The target is the bacterial pyrroloquinoline quinone biosynthesis peptide chaperone PqqD.

Target sequence: MPDTSATWRPRLASKARLRWDNVEKRHMLVFPEAALLLNETAAEILKLCDGERTVEEIVNTLAHQFVGTDRTLMAEEVMDLLTRIRTRGLLET

Starting nanobody, numbered sequentially along the chain: QVQLVESGGALVQPGGSLRLSCAASGFTLKNAVVRWYRQAPGKEREWVAGMIVRSGTTSYEDSVKGRFTISRDDARNTVYLQMNSLKPEDTAVYYCNVNRHFLYWGQGTQVTVSS

Backbone model:
Amino acid sequence: MPDTSATWRPRLASKARLRWDNVEKRHMLVFPEAALLLNETAAEILKLCDGERTVEEIVNTLAHQFVGTDRTLMAEEVMDLLTRIRTRGLLET
Amino acid sequence: QVQLVESGGALVQPGGSLRLSCAASGFTLKNAVVRWYRQAPGKEREWVAGMIVRSGTTSYEDSVKGRFTISRDDARNTVYLQMNSLKPEDTAVYYCNVNRHFLYWGQGTQVTVSS
Repeated sequence: MPDTSATWRPRLASKARLRWDNVEKRHMLVFPEAALLLNETAAEILKLCDGERTVEEIVNTLAHQFVGTDRTLMAEEVMDLLTRIRTRGLLET
Repeated sequence: QVQLVESGGALVQPGGSLRLSCAASGFTLKNAVVRWYRQAPGKEREWVAGMIVRSGTTSYEDSVKGRFTISRDDARNTVYLQMNSLKPEDTAVYYCNVNRHFLYWGQGTQVTVSS
């Protein structure tokens, strides 16, 4: 299964970019149809979606970076976000 | 697509009550954090109340504690702000903010407390 945490290496679609928004002091996910404000966790997840890391590696990185966050909960957050943006066509196929 | 519809804003006399609604479509609010903000003319938008919808945990800005209550209706995918003992200082446009990976804002609903 190409979408397992051990095999899937998510990459943002070429039409999507992370941009900093000075008004809201948050990152945005920008693509031709919209610009969506990200919460802090979502921004950190998407920064690691460069096709070079598996989902498992992304989760491990974030669990070490956000001390006190349960790894299982972090994994659930990562997969939920990735599923949502894949449904919008914002990940490389 | 995600839509947030705020409603319930009105003109009311001091001491009166209003209930604001924030109805979401395009996703369930169950795993979101919903916050109410307000903005009076010439002032910055300020946080009023919040709910972690999954647990029902709520929090309130000090000036509204005991007067405002945030609640949810899971069947209608809606969060409410019950505002009692309203004061002229509560006059503002009230905004619903939904935080689930993205930050979604509604268009606002005007609350005016005046005699």

Every structure and binding outcome described here is a computational prediction, not a measurement.

## Trial 1: Y104F

The binder's Tyr104, in the CDR3 loop, has no steady contact with the target. Does Y104F, which removes its hydroxyl, bring stronger predicted binding than the reference, the best design so far? No, binding weakens. The variant has no reliable pose, a loss that direct contacts do not explain.

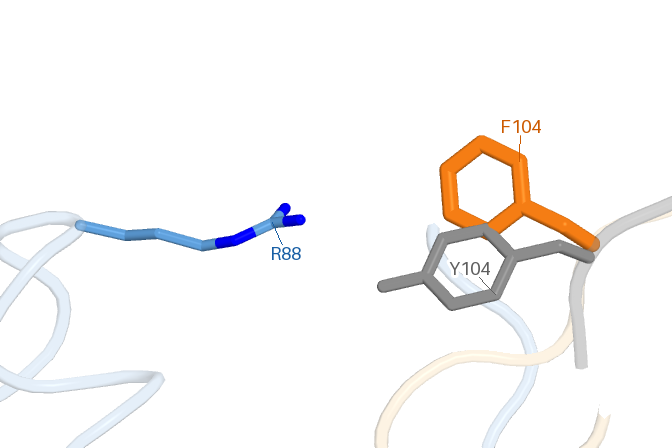
Y104F overlaid on the reference pose near the target's Arg88, with the old side chain gray, the new one orange and target residues blue. Throughout, dashed lines are the polar contacts of just the one model drawn; the description keeps to bonds found in a majority of the models.

## Trial 2: L103D

Leu103 in CDR3 rests against the target's Arg26 and Leu37 and forms a backbone-to-backbone hydrogen bond with Leu37. Does the L103D variant retain less predicted affinity than the reference? Yes, it retains less. Its placement becomes uncertain. Although aspartate could in principle pair with Arg26, the site probably needs a nonpolar side chain.

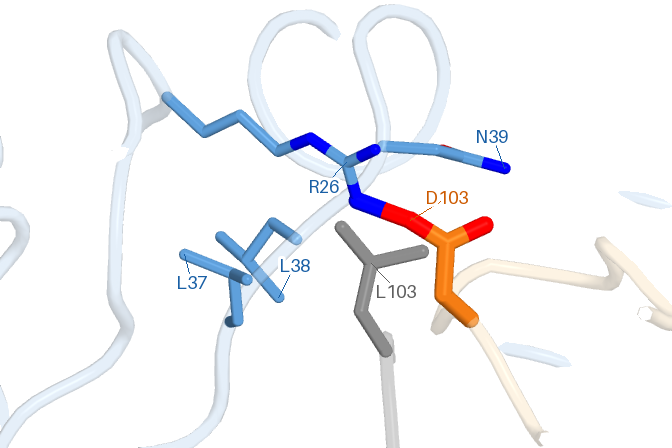
L103D with the target's Arg26, Leu37, Leu38 and Asn39.

## Trial 3: N99S

Asn99 in CDR3 lies against the target's Asn39 and hydrogen-bonds to it. How does N99S affect the computed favourability of binding? It goes down. No dependable pose emerges. Serine can form hydrogen bonds too, but may be too short to reach this partner.

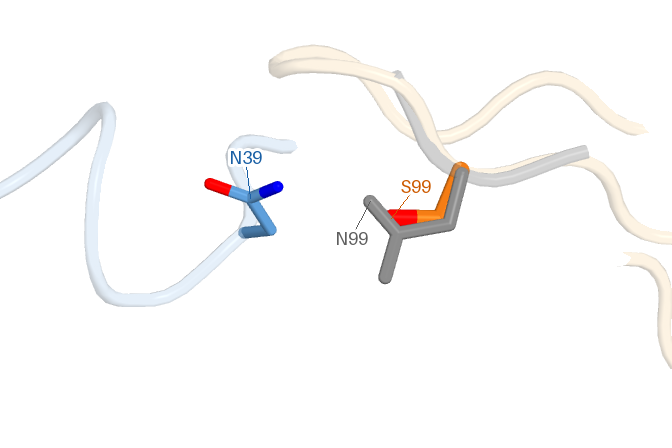
N99S with the target's Asn39.

## Trial 4: H101R

His101 in CDR3 touches the target's helical Glu77, Asp80 and Leu81, hydrogen-bonds to Asp80 and pairs backbones with Asn39. Is H101R predicted to strengthen binding? No, binding weakens. The variant cannot be placed with confidence. Arginine's charge looks suited to the two acids, but its long side chain may not fit where the compact ring sits.

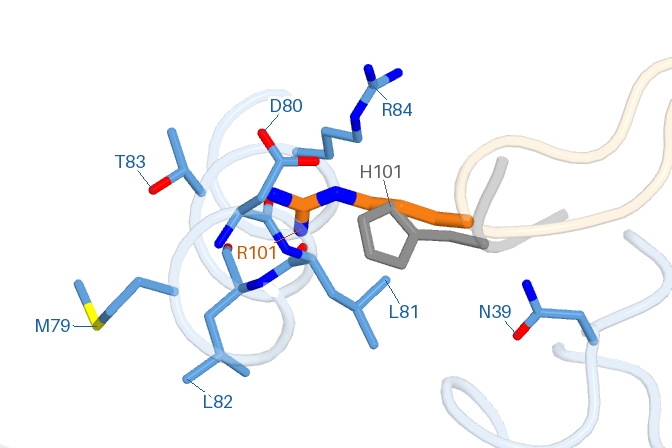
H101R overlaid on the reference pose near the target's Asn39, Asp80, Leu81 and Arg84.

## Trial 5: L103S

L103S puts a small polar residue in place of the leucine lying against the target's Arg26 and Leu37. Is the variant expected to retain less affinity? Yes, it retains less. Again the pose is unresolved. Serine has no charge, so lost nonpolar surface is the likely problem it shares with aspartate.

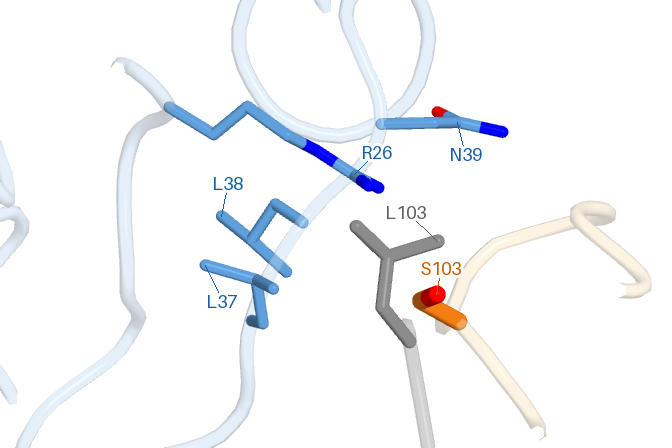
L103S with the target's Arg26, Leu37, Leu38 and Asn39.

## Trial 6: R100D

Arg100 in CDR3 forms salt bridges with the target's Glu77 and Asp80, but sits near its positive Arg84. How does reversing the charge with R100D affect the predicted favourability of binding? It goes up, and this variant becomes the reference.

Asp100 forms a salt bridge with Arg84, though it now lies near the like-charged Asp80. The binder's His101 also gains contact with Arg84, and its Leu103 with the target's Leu38. Pairing with Arg84 and letting the neighbours settle closer apparently outweighs both original salt bridges.

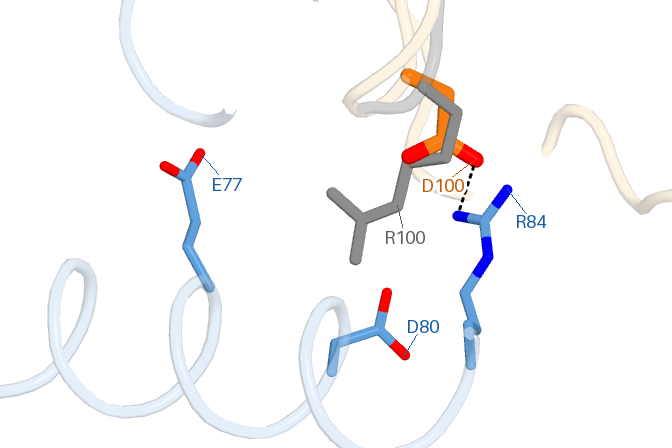
R100D with the target's Glu77, Asp80 and Arg84.

## Trial 7: L103I

The binder's Leu103 now touches the target's Arg26, Leu37, Leu38 and Asn39. Does its isomer, introduced by L103I, bring stronger modelled binding? Yes, stronger binding results, and the substitution joins R100D in the reference.

Ile103 keeps the backbone bond to Leu37 and all the packing except that with Leu38, so contacts alone do not explain the gain. Isoleucine branches close to the backbone and favours extended conformations, which may help it pair with the target's strand.

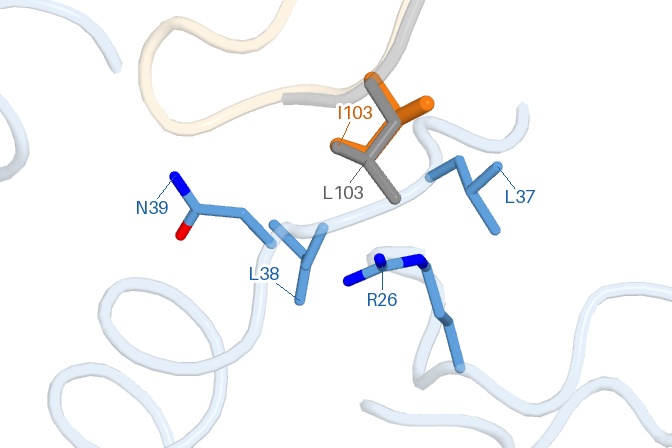
L103I with the target's Arg26, Leu37, Leu38 and Asn39.

## Trial 8: D100Q

The binder's Asp100 pairs with the target's Arg84 while lying close to Asp80. Does the neutral D100Q variant retain less predicted affinity? Yes, it retains less. Gln100 avoids the repulsion but makes only a hydrogen bond to Arg84, and the binder's Asn99 loses its packing against Asn39. The salt bridge seems worth the cost of a nearby acid.

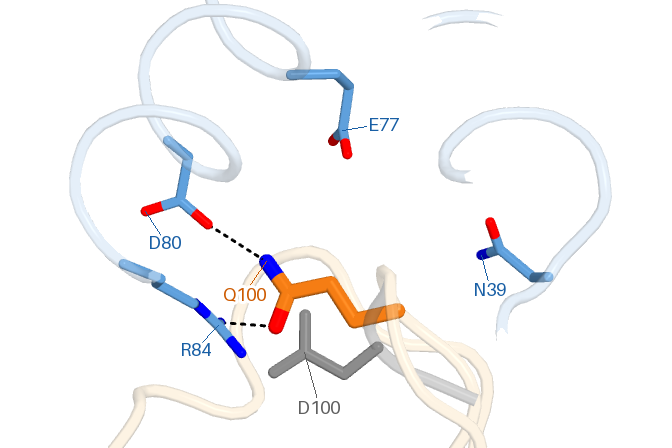
D100Q with the target's Asn39, Glu77, Asp80 and Arg84.

## Trial 9: Y104D

In the reference, the binder's Tyr104 only grazes the target's Arg84. How does placing an acid here with Y104D affect the computed favourability of binding? It drops sharply. No trustworthy pose remains. Since phenylalanine also falls short, the whole tyrosine may help support the loop, though the contacts cannot confirm this.

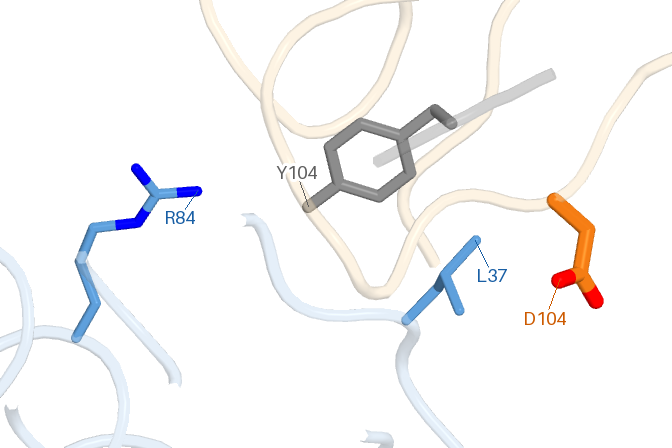
Y104D overlaid on the reference pose near the target's Leu37 and Arg84.

## Trial 10: H101F

The binder's His101 sits against the target's Glu77, Leu81 and Arg84, with hydrogen bonds to Asp80 and the Asn39 backbone. Does H101F bring stronger predicted binding? No, binding weakens greatly.

Phe101 keeps the backbone bond and touches Ala42, Glu77, Asp80 and Leu81, but loses the Asp80 hydrogen bond and the Arg84 contact. The binder's Ile103 gains contact with Leu38 and its Asp100 no longer crowds Asp80, yet neither compensates. A nonpolar ring probably suits this charged setting poorly.

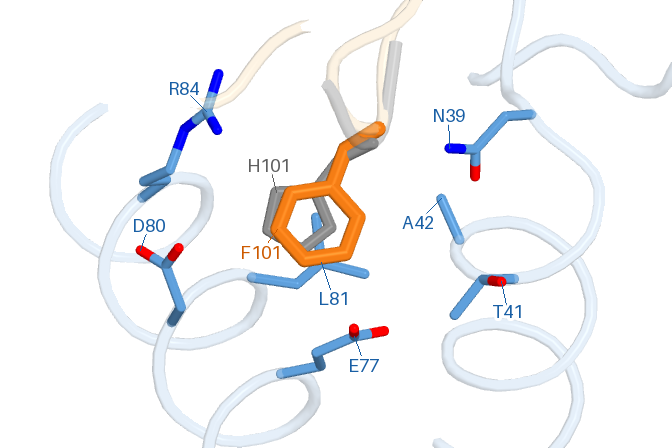
H101F with the target's Asn39, Ala42, Glu77, Asp80, Leu81 and Arg84.

## Trial 11: F102S

Phe102 in CDR3 nestles among the target's Leu36, Leu38, Leu81 and Arg84. Is the F102S variant predicted to retain less affinity? Yes, far less. The model finds no convincing pose. Serine presumably leaves this leucine-rich patch uncovered, removing a hydrophobic anchor.

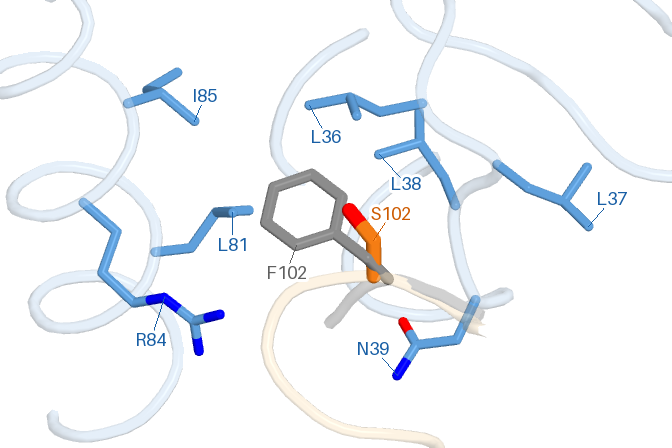
F102S overlaid on the reference pose near the target's Leu36, Leu38, Leu81 and Arg84.

## Trial 12: F102P

F102P replaces the same ring, which lies among the target's three leucines and Arg84, with proline. How is the modelled favourability of binding affected? It falls steeply. The pose is again uncertain. Proline is largely nonpolar but lacks phenylalanine's reach, and it may distort the backbone between two residues that hydrogen-bond to the target.

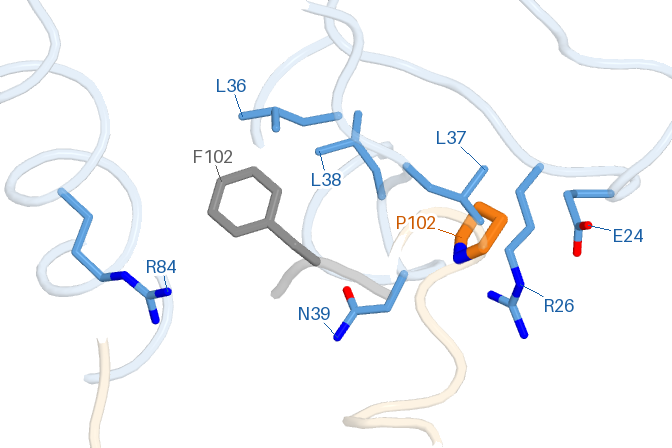
F102P overlaid on the reference pose near the target's Leu36, Leu37, Leu38 and Arg84.

## Trial 13: I103F

The binder's Ile103 contacts the target's Arg26, Leu37 and Asn39 and pairs backbones with Leu37. Does the larger side chain of I103F bring stronger predicted binding? No, binding becomes much weaker. The variant has no settled placement. Being hydrophobic is apparently not enough, and the ring may be too bulky here.

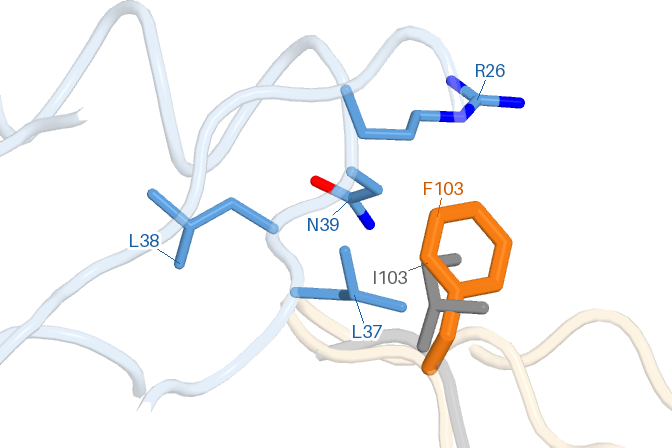
I103F with the target's Arg26, Leu37, Leu38 and Asn39.

## Trial 14: I103T

I103T keeps the branching of the isoleucine beside the target's Arg26, Leu37 and Asn39, in a smaller residue with a hydroxyl. Does this variant retain less computed affinity? Yes, it retains much less. No reliable pose is found, suggesting that branching cannot make up for lost nonpolar surface.

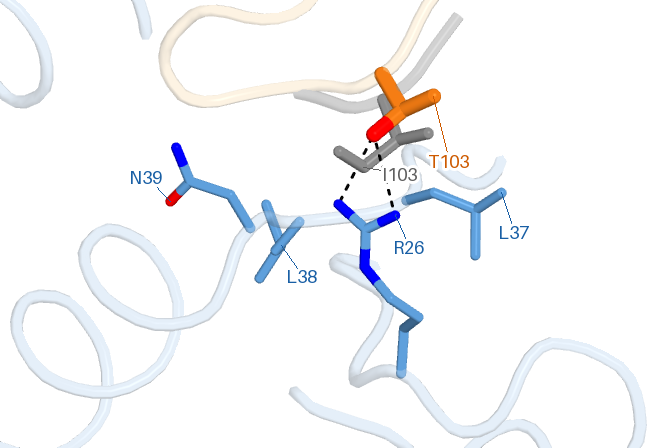
I103T with the target's Arg26, Leu37, Leu38 and Asn39.

## Trial 15: H101R

With Asp100 and Ile103 in the binder, His101 touches the target's Arg84 as well as Glu77, Asp80, Leu81 and Asn39. How does H101R affect the predicted favourability of binding in this setting? It goes down by a wide margin. The pose is once more unresolved. Arginine falls short whichever charge sits at position 100, pointing to a poor fit at the site itself.

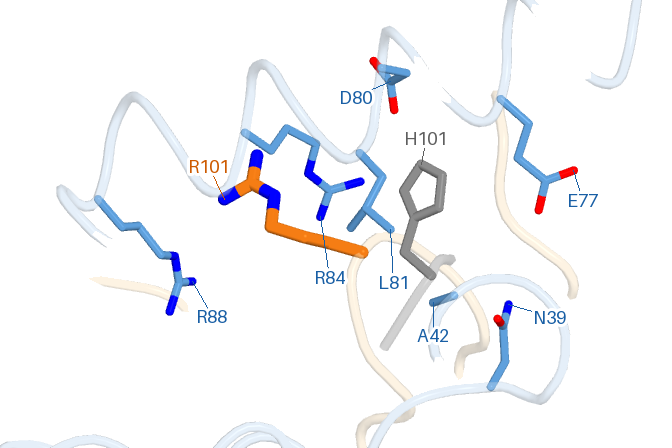
H101R overlaid on the reference pose near the target's Asn39, Glu77, Asp80, Leu81 and Arg84.

## Trial 16: I103V

I103V trims one carbon from the side chain touching the target's Arg26, Leu37 and Asn39. Is stronger binding predicted? No, binding weakens, though less than with threonine. Val103 keeps the same partners and the backbone bond to Leu37. It probably just fills the space less completely.

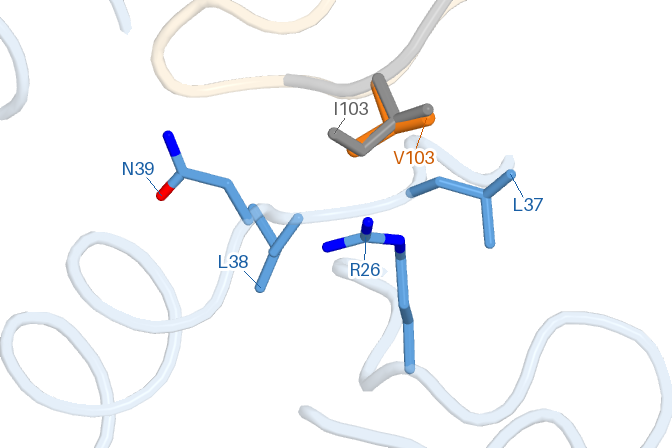
I103V with the target's Arg26, Leu37, Leu38 and Asn39.

## Trial 17: N99D

The binder's Asn99 still touches and hydrogen-bonds to the target's Asn39. Does the N99D variant, similar in shape but charged, retain less predicted affinity? No, it holds more, and it becomes the reference.

Asp99 preserves both interactions, while the binder's His101 gains packing against Asp80 and its Ile103 against Leu38. Unlike serine, aspartate keeps asparagine's reach, and its carboxylate may accept a stronger hydrogen bond, seating the loop more snugly.

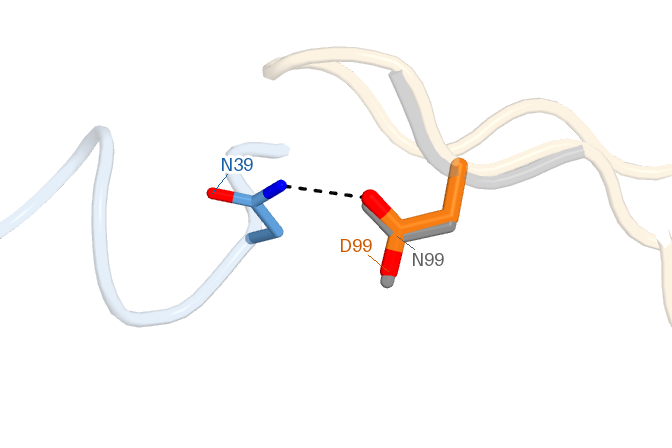
N99D with the target's Asn39.

## Trial 18: H101T

The binder's His101 now lies against the target's Glu77, Asp80, Leu81 and Arg84, and hydrogen-bonds to Asp80 and the Asn39 backbone. How does H101T affect the computed favourability of binding? It goes down substantially.

Thr101 keeps the backbone bond and the Leu81 contact and gains a hydrogen bond to Arg84, but loses touch with both acids. Of the residues tried, histidine alone seems to combine the right size with a hydrogen bond to Asp80.

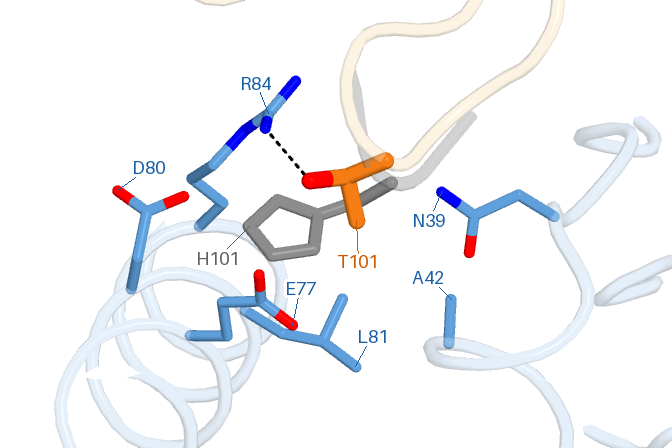
H101T with the target's Asn39, Glu77, Asp80, Leu81 and Arg84.

## Trial 19: R54A

Arg54, in the binder's CDR2, makes no lasting contact with the target. Does R54A bring stronger predicted binding? No, binding roughly matches the reference, which stays unchanged. Ala54 makes no steady contact either, consistent with a position outside the interface. The binder's Ile103 loses its Leu38 contact at no evident cost.

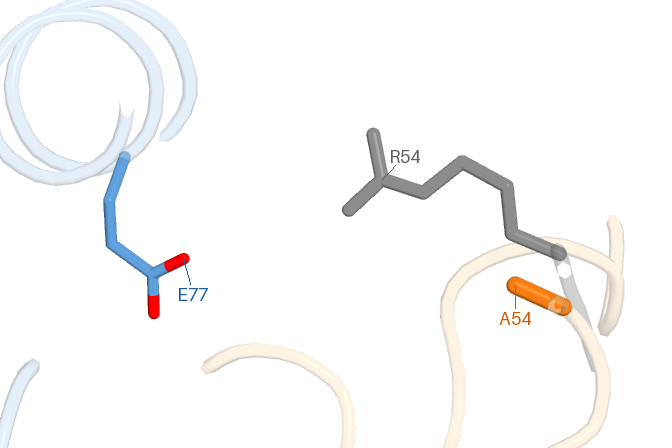
R54A with the target's Glu77.

## The resulting design

The best design carries N99D, R100D and L103I. It is predicted to bind far better than the starting nanobody, with moderate confidence in the modelled interface.

Final sequence: QVQLVESGGALVQPGGSLRLSCAASGFTLKNAVVRWYRQAPGKEREWVAGMIVRSGTTSYEDSVKGRFTISRDDARNTVYLQMNSLKPEDTAVYYCNVDDHFIYWGQGTQVTVSS

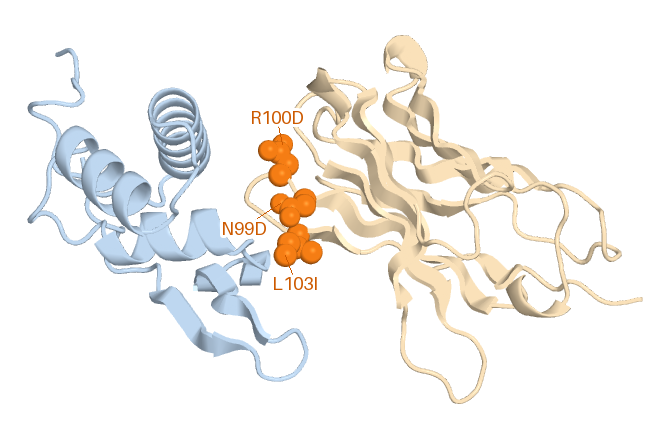
The final complex, with the target pale blue, the binder pale orange and the side chains that differ from the start as orange spheres.

## What the predictions favour

CDR3 positions 99 to 103 carry the interface, with backbone hydrogen bonds from 101 to the target's Asn39 and from 103 to its Leu37. The binder's framework Trp105 adds a hydrogen bond to the target's Glu24.

The predictions favour aspartate at 99 to engage Asn39, and another at 100 to pair with Arg84. Position 101 calls for histidine's compact polar ring against the target's helix at Asp80. Position 102 suits phenylalanine, covering Leu36, Leu38 and Leu81, and 103 suits a medium-sized aliphatic side chain, ideally isoleucine, against Arg26 and Leu37.

They disfavour shortening 99 to serine, using arginine or glutamine at 100, replacing His101, shrinking Phe102, and placing polar, smaller or aromatic residues at 103. Tyr104 is also best kept, even though it has little contact with the target.